User: Which part of the target's surface does this minibinder cover? The target is an AAA family ATPase from Lentisphaerota, possibly just one domain of it.

Target: MMHRILIIGCCGAGKTTLARELGARLGLEPVHLDRLWWRPGWRERGREEFDAELAELLRRPEWILDGNFQRTLPERLKFADTVILLEYPRSRCLWNTFKRYFRYRGTSRPDVGEGCPERLNLPFLRYIWNYNRVTLPRVQAALEAAPAGCRIIRLASPAATAAFLKRFS

Starting binder: MSKEEQFKEMVSIIAEMLEESLQEVKDALEDPDGSLEDVLEALEDYIEHAKTFAKGLKLFLAQ

Backbone model:
Amino acid sequence: MMHRILIIGCCGAGKTTLARELGARLGLEPVHLDRLWWRPGWRERGREEFDAELAELLRRPEWILDGNFQRTLPERLKFADTVILLEYPRSRCLWNTFKRYFRYRGTSRPDVGEGCPERLNLPFLRYIWNYNRVTLPRVQAALEAAPAGCRIIRLASPAATAAFLKRFS
Amino acid sequence: MSKEEQFKEMVSIIAEMLEESLQEVKDALEDPDGSLEDVLEALEDYIEHAKTFAKGLKLFLAQ
Repeated sequence: MMHRILIIGCCGAGKTTLARELGARLGLEPVHLDRLWWRPGWRERGREEFDAELAELLRRPEWILDGNFQRTLPERLKFADTVILLEYPRSRCLWNTFKRYFRYRGTSRPDVGEGCPERLNLPFLRYIWNYNRVTLPRVQAALEAAPAGCRIIRLASPAATAAFLKRFS
Repeated sequence: MSKEEQFKEMVSIIAEMLEESLQEVKDALEDPDGSLEDVLEALEDYIEHAKTFAKGLKLFLAQ
């Protein structure tokens, strides 16, 4: 049974959508780590404050946490019983990012708090385009150290994600 | 980095993405089990990607 779930993947890989759909099926309200980290105006929260709130959340008996945040991944893995890794192609992630930009142009998307307007910038595009080459291997290495009882589910396409969700209908 | 330099690099990334999208059209055309509808869908996807990326680049310049 899945009680403490991490959802990890590139921006544009559908993490937030999966978190909401899975949360609805399990009766759990997902927590989007971007909301915890970003304050209005895209200002960063202090690491100590973020880590303290995260520690409190991790001690709960049931949760869904949506977000990469590699620095904290080892700590989150200590509490997770399930990791869902979205390994979508970079072209899909980039495309979804542009679609999201036009959907929320000048406003905040639901997985980020108010005052964080959606914008298009080079560092973000570089991050997405290089995620599978640079970030994904580091995530995979961290998952190798996951506790033996932690289930790791890898979803490489929207079709695989849809099939996974049907198992909970 | 200057706005011009950022724009050029963004276009370079987008060009790589569009090459991958165009390759999907070619793959659909060469698929012996594929339909002509699959080819048209891949081509329509490619066109939609290009239009959307161009619109995004225009908005970046206006920022």

Advisor: It covers a mostly helical patch of aromatic and leucine side chains, bordered by arginines. The binder's first helix lies against Leu122, Leu125 and Trp129, and its second against Trp95, Phe98 and Phe102. Residues numbered 90 or above belong to the target, and lower numbers to the binder. All structures and binding effects here are computed, not measured.

User: What does Phe53→Tyr do? The phenylalanine rests against Leu94, Trp95 and Phe98.

Advisor: This mutant ranks worse than the start. Tyrosine keeps those contacts and hydrogen-bonds to the backbone of Ser91 and Trp95, but Glu20 loses its contacts with Ser91 and Trp129. Accommodating a hydroxyl in this greasy spot may cost more than it returns.

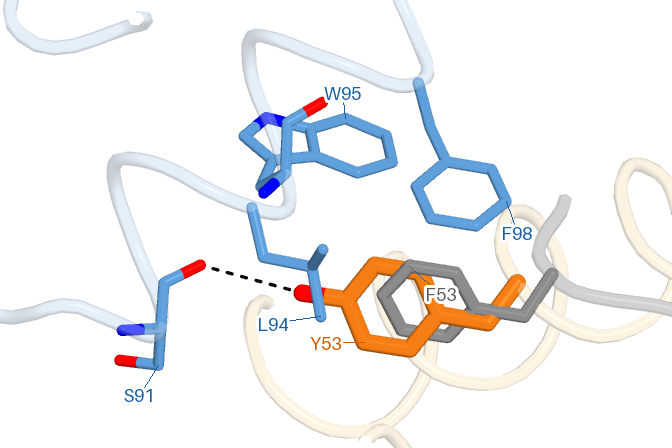
Phe53→Tyr beside Leu94, Trp95 and Phe98, with the old side chain gray, the new one orange and target residues blue. Here and below, any dashes link polar atoms that lie close in one sampled model; a bond that most other predictions lack is treated as absent in the text.

User: And Leu59→Phe, where the leucine touches Tyr101, Phe102 and Arg105?

Advisor: It is predicted to bind far worse. The phenylalanine finds no lasting contact with the target, perhaps because a rigid ring cannot settle where leucine does.

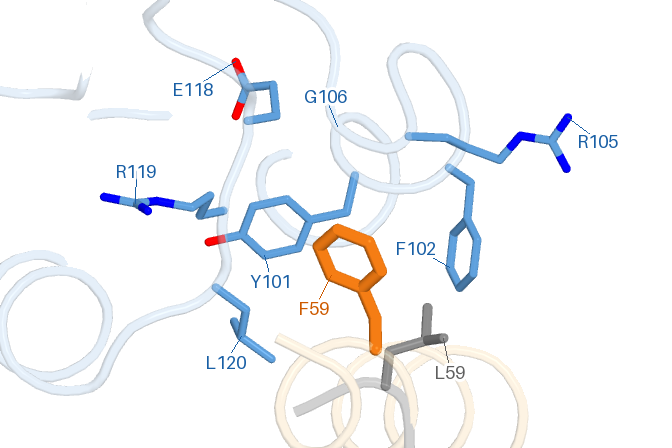
Leu59→Phe with the target's Tyr101, Phe102 and Arg105.

User: Met17 lies against Ser91, Leu94 and Trp129. What about Met17→Leu?

Advisor: The modelled interface deteriorates sharply, and the binder has no reliable placement. Leucine is similarly hydrophobic, so its branched shape may be the problem.

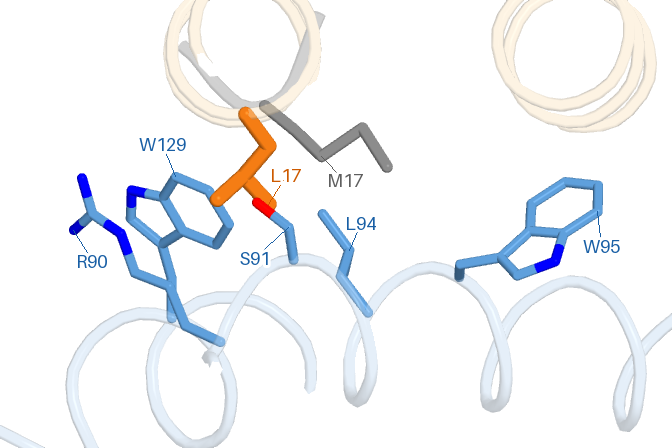
Met17→Leu, overlaid on the earlier design's pose, near the target's Ser91, Leu94 and Trp129.

User: How does Met10→Leu fare? That methionine meets Leu120, Leu122 and Leu125.

Advisor: It ranks far worse, with no dependable binding arrangement. Methionine's long, flexible chain probably fits among the three leucines in a way a shorter, forked one cannot.

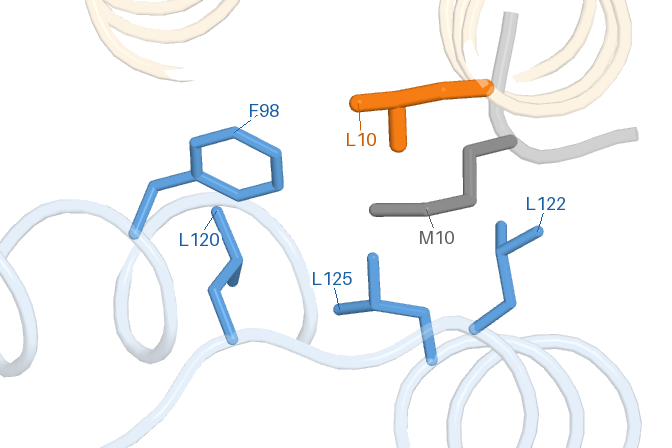
Met10→Leu among the target's Leu120, Leu122 and Leu125.

User: Glu48 leans on Trp95. What happens with Glu48→Lys?

Advisor: The mutation is expected to hurt. Lysine still touches Trp95, so the contacts don't explain it, though positive charge may be unwelcome on an arginine-rich target.

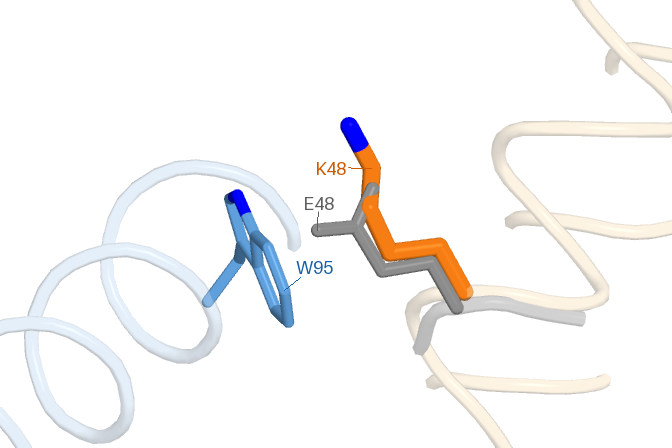
Glu48→Lys next to the target's Trp95.

User: What of Glu16→Asp? The glutamate forms a salt bridge with Arg90, and both hydrogen-bonds to Trp129 and lies against it.

Advisor: It underperforms in silico. Aspartate still touches Trp129 but makes neither polar interaction, presumably because it is one carbon shorter.

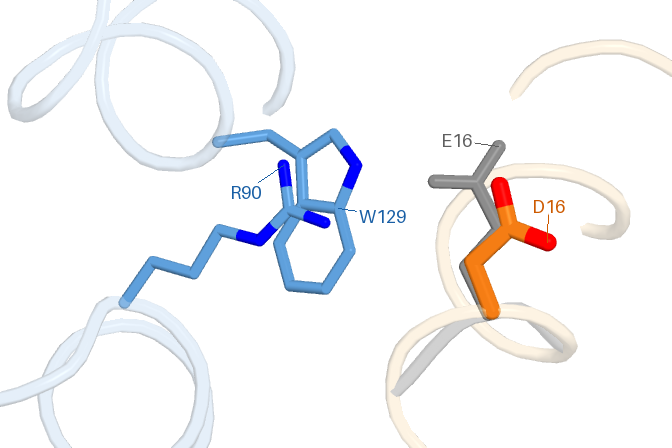
Glu16→Asp with the target's Arg90 and Trp129.

User: Suppose the methionine by Ser91, Leu94 and Trp129 changes through Met17→Ile.

Advisor: That mutant is predicted to bind far worse, and its position on the target is uncertain. As with leucine, a bulky branched side chain seems to fit poorly.

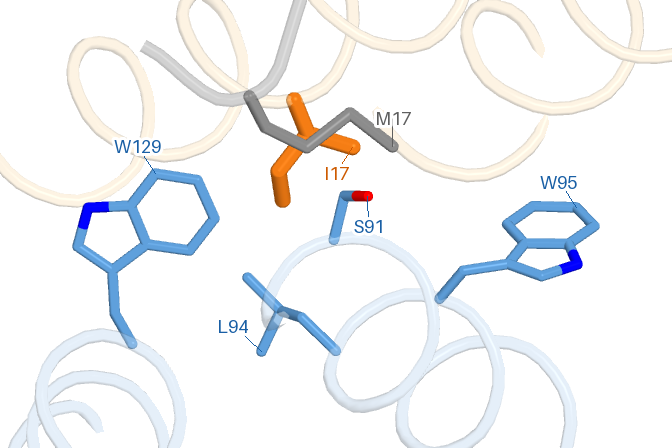
Met17→Ile near the target's Ser91, Leu94 and Trp129.

User: And Met17→Leu together with Glu48→Arg, changing that same methionine and the glutamate on Trp95?

Advisor: The pair ranks far worse and yields no trustworthy pose. Met17→Leu does that alone, so the arginine's effect cannot be read.

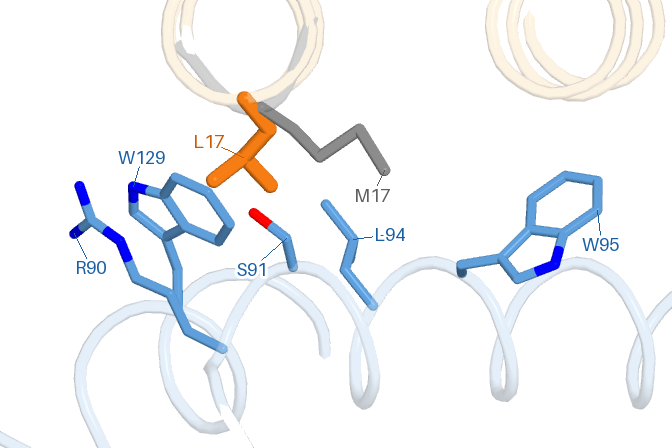
Met17→Leu, overlaid on the earlier design's pose, with the target's Ser91, Leu94 and Trp129.

User: His49 also touches Trp95. What does His49→Gln do?

Advisor: The modelled interface improves, making this the best design so far. Glutamine stays on Trp95, while Glu24 gains a salt bridge with Arg92. Phe53 and Leu57 reach Leu120, although Phe53 leaves Leu94. A flexible side chain in place of the ring may let the helices settle more comfortably.

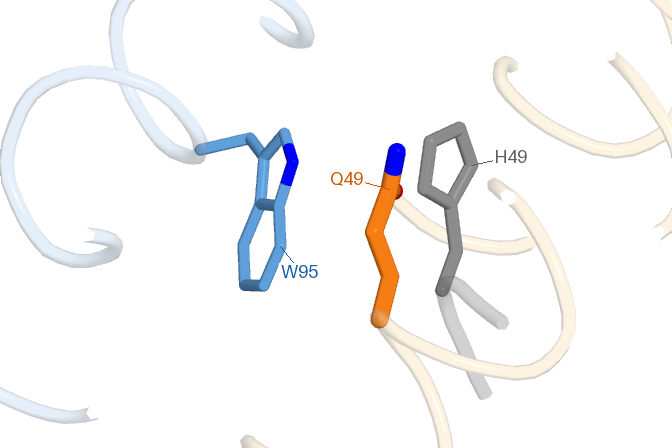
His49→Gln beside the target's Trp95.

User: With Gln49 carried forward, what about Ile13→Val? The isoleucine contacts Leu125, Arg126 and Trp129.

Advisor: It is expected to hurt badly. Valine only grazes Leu122 and Leu125, the binder shifts, and the salt bridges from Glu16 to Arg90 and Glu24 to Arg92 disappear. Isoleucine's extra carbon apparently helps anchor the first helix.

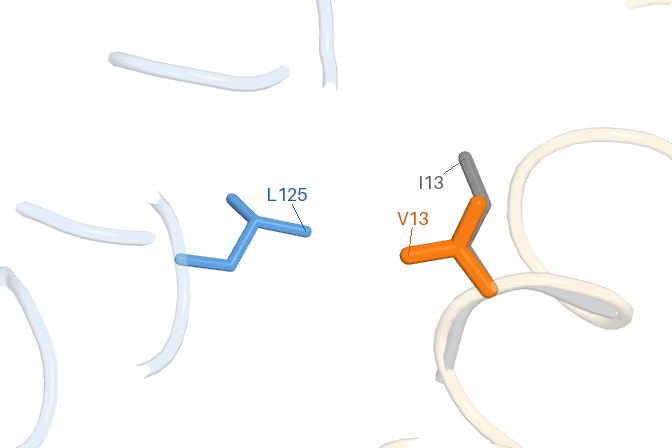
Ile13→Val near the target's Leu125, with the old binder superimposed on the new pose.

User: How about Glu16→Ser with Glu24→Lys? Glu16 engages Arg90 and Trp129, and Glu24 pairs with Arg92.

Advisor: This mutant ranks worse than the best design so far. Serine only rests against Trp129, and lysine has no stable partner. Losing two acids beside target arginines is a plausible cause, but their shares cannot be separated.

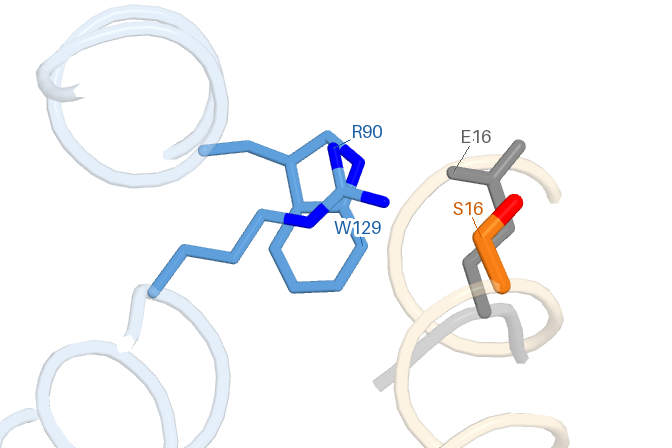
Glu16→Ser with the target's Arg90 and Trp129.

User: Thr52 touches Trp95 and Phe102, and Leu59 now touches Arg105. What do Thr52→His and Leu59→Ile do together?

Advisor: The ranking is about the same, so neither is kept. Both new residues retain those partners. Glu48 gains a salt bridge with Arg103 while Glu16 loses its own with Arg90, so gains and losses may cancel.

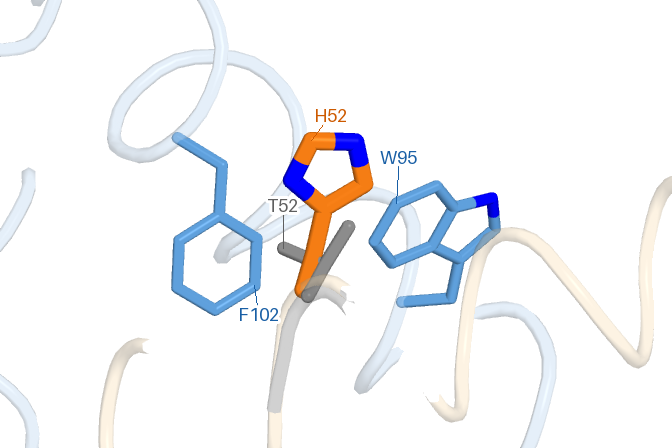
Thr52→His against the target's Trp95 and Phe102.

User: Consider Met10→Leu with Gln49→Lys, altering the methionine in the leucine cluster and the glutamine on Trp95.

Advisor: The combination underperforms by a wide margin in silico. Lysine keeps the Trp95 contact, but Leu10 merely brushes Leu122 and Leu125, and Ile13 loses Leu125 and Arg126. This echoes Met10→Leu alone, though the lysine may contribute.

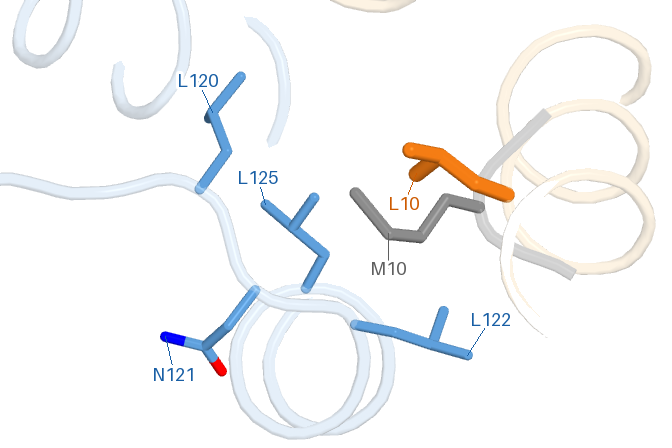
Met10→Leu near the target's Leu120, Leu122 and Leu125.

User: What about Met1→Phe with Glu24→Asn? Met1 rests on Leu122, and Glu24 has its salt bridge with Arg92.

Advisor: Predicted binding is far worse. Phenylalanine still meets Leu122, but asparagine makes no persistent contact, and Met10 and Ile13 each lose a leucine partner. Either the lost charge or the new ring could be unsettling the first helix.

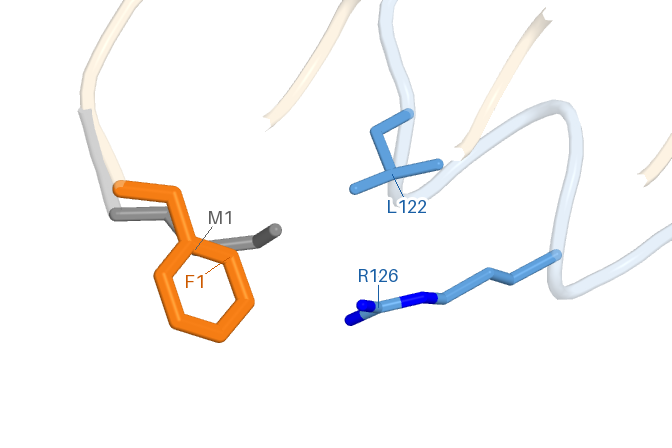
Met1→Phe with the target's Leu122 and Arg126.

User: And Glu48→Ser, at the glutamate lying against Trp95?

Advisor: The modelled interface deteriorates severely. Serine hardly reaches Trp95, and the Arg92 salt bridge and the Leu120 contacts of Phe53 and Leu57 vanish. Given the lysine result, both length and negative charge probably matter here.

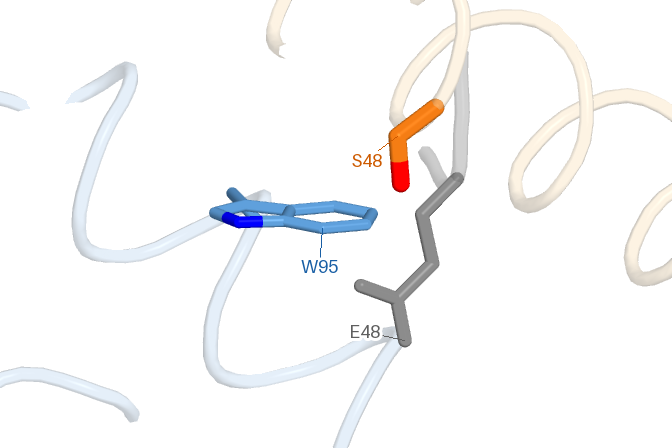
Glu48→Ser beside the target's Trp95.

User: What happens with Met17→Ser and Phe53→Met? Met17 touches Ser91, Leu94 and Trp129, while Phe53 now touches Trp95, Phe98, Phe102 and Leu120.

Advisor: This mutant outperforms in silico and becomes the best design so far. Serine touches only Trp129, Met53 lies against Leu94, Trp95 and Phe98, and Ile14 gains Phe98. Some contacts go, including Glu16's salt bridge with Arg90. A small residue at 17 may avoid the crowding of branched ones while Met53 takes over Leu94, but neither mutation can be credited alone.

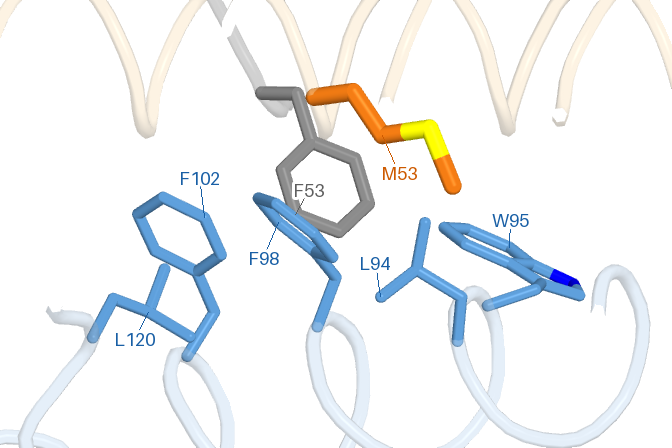
Phe53→Met with the target's Leu94, Trp95, Phe98, Phe102 and Leu120.

User: With Ser17 and Met53 kept too, how does Gln49→Phe fare? The glutamine's partner is still Trp95.

Advisor: It ranks worse. Phenylalanine touches Ser91 and Trp95, and Asp45 and Thr52 gain contacts, but Met53 loses Trp95. As with histidine, a ring here may get in the way of neighboring packing.

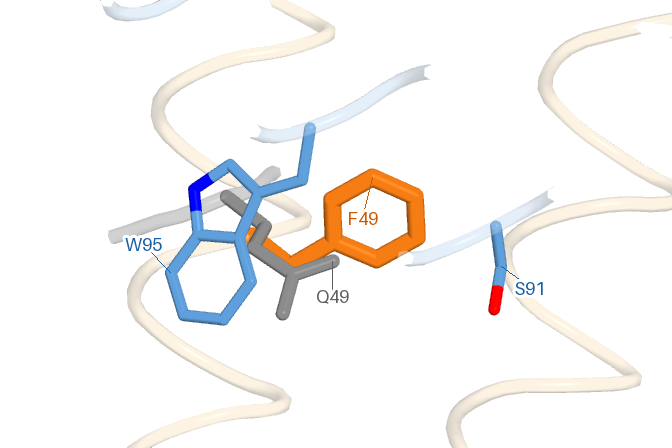
Gln49→Phe near the target's Ser91 and Trp95.

User: Gln6 sits against Leu122. What does Gln6→Trp do?

Advisor: It is expected to hurt. Tryptophan touches Leu122 but Met1 no longer does, suggesting that the large ring simply displaces an existing contact.

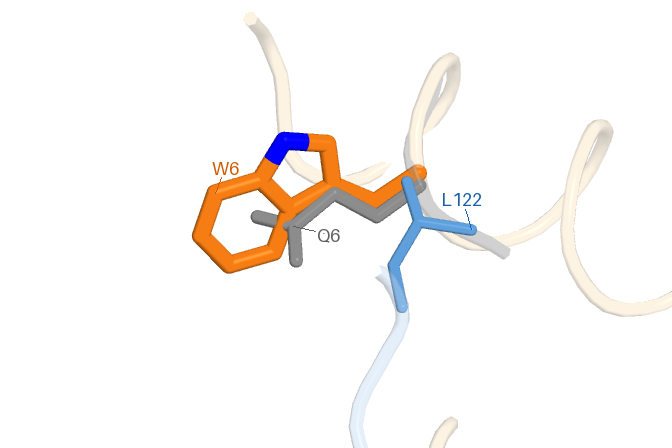
Gln6→Trp beside the target's Leu122.

User: And Gln6→Asn with Glu20→Arg? Gln6 touches Leu122, while Glu20 lies against Trp129 and Arg90 and forms a salt bridge with the latter.

Advisor: The pair is predicted to bind worse. Asparagine keeps Leu122, and Arg20 touches Ser91 and Trp129 but brings positive charge close to Arg90. Repulsion in place of attraction is a likely cause, although the asparagine's effect is not isolated.

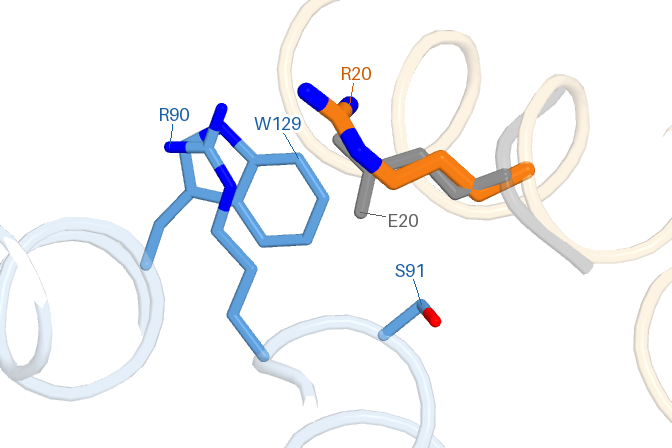
Glu20→Arg with the target's Arg90, Ser91 and Trp129.

User: Which design comes out best overall, and what does this target want from a binder?

Advisor: The best carries His49→Gln, Met17→Ser and Phe53→Met. It ranks far better than the start, and its interface is predicted with confidence.

Final binder: MSKEEQFKEMVSIIAESLEESLQEVKDALEDPDGSLEDVLEALEDYIEQAKTMAKGLKLFLAQ

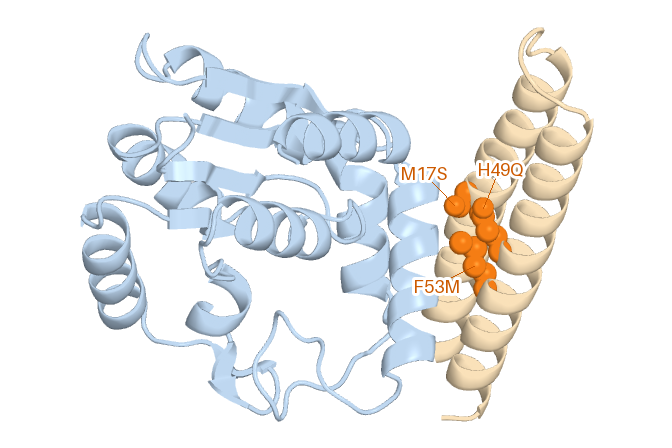
The final complex, with the target pale blue, the binder pale orange and side chains that differ from the start as orange spheres.

The predictions favor closely fitted hydrophobic side chains on the first helix: methionine at 10 against Leu122 and Leu125, and isoleucine at 13 against Leu125, Arg126 and Trp129. Serine at 17 does well in combination with methionine at 53, which covers Leu94, Trp95 and Phe98. Around Trp95, they favor glutamate at 48 and flexible glutamine at 49, and near Phe102 and Arg105 an aliphatic residue at 59.

They also favor acids facing the target's arginines. In the final model Glu9 pairs with Arg126, Glu20 with Arg90, and Glu24 and Asp45 with Arg92, while Glu16 has the reach to hydrogen-bond to Trp129.

The changes they disfavor are leucine at 10, valine at 13, leucine or isoleucine at 17, shorter side chains at 16 or 48, and tyrosine at 53. Large rings at 6, 49 or 59 also rank worse, as does every mutant that swaps an interface glutamate for a positive residue.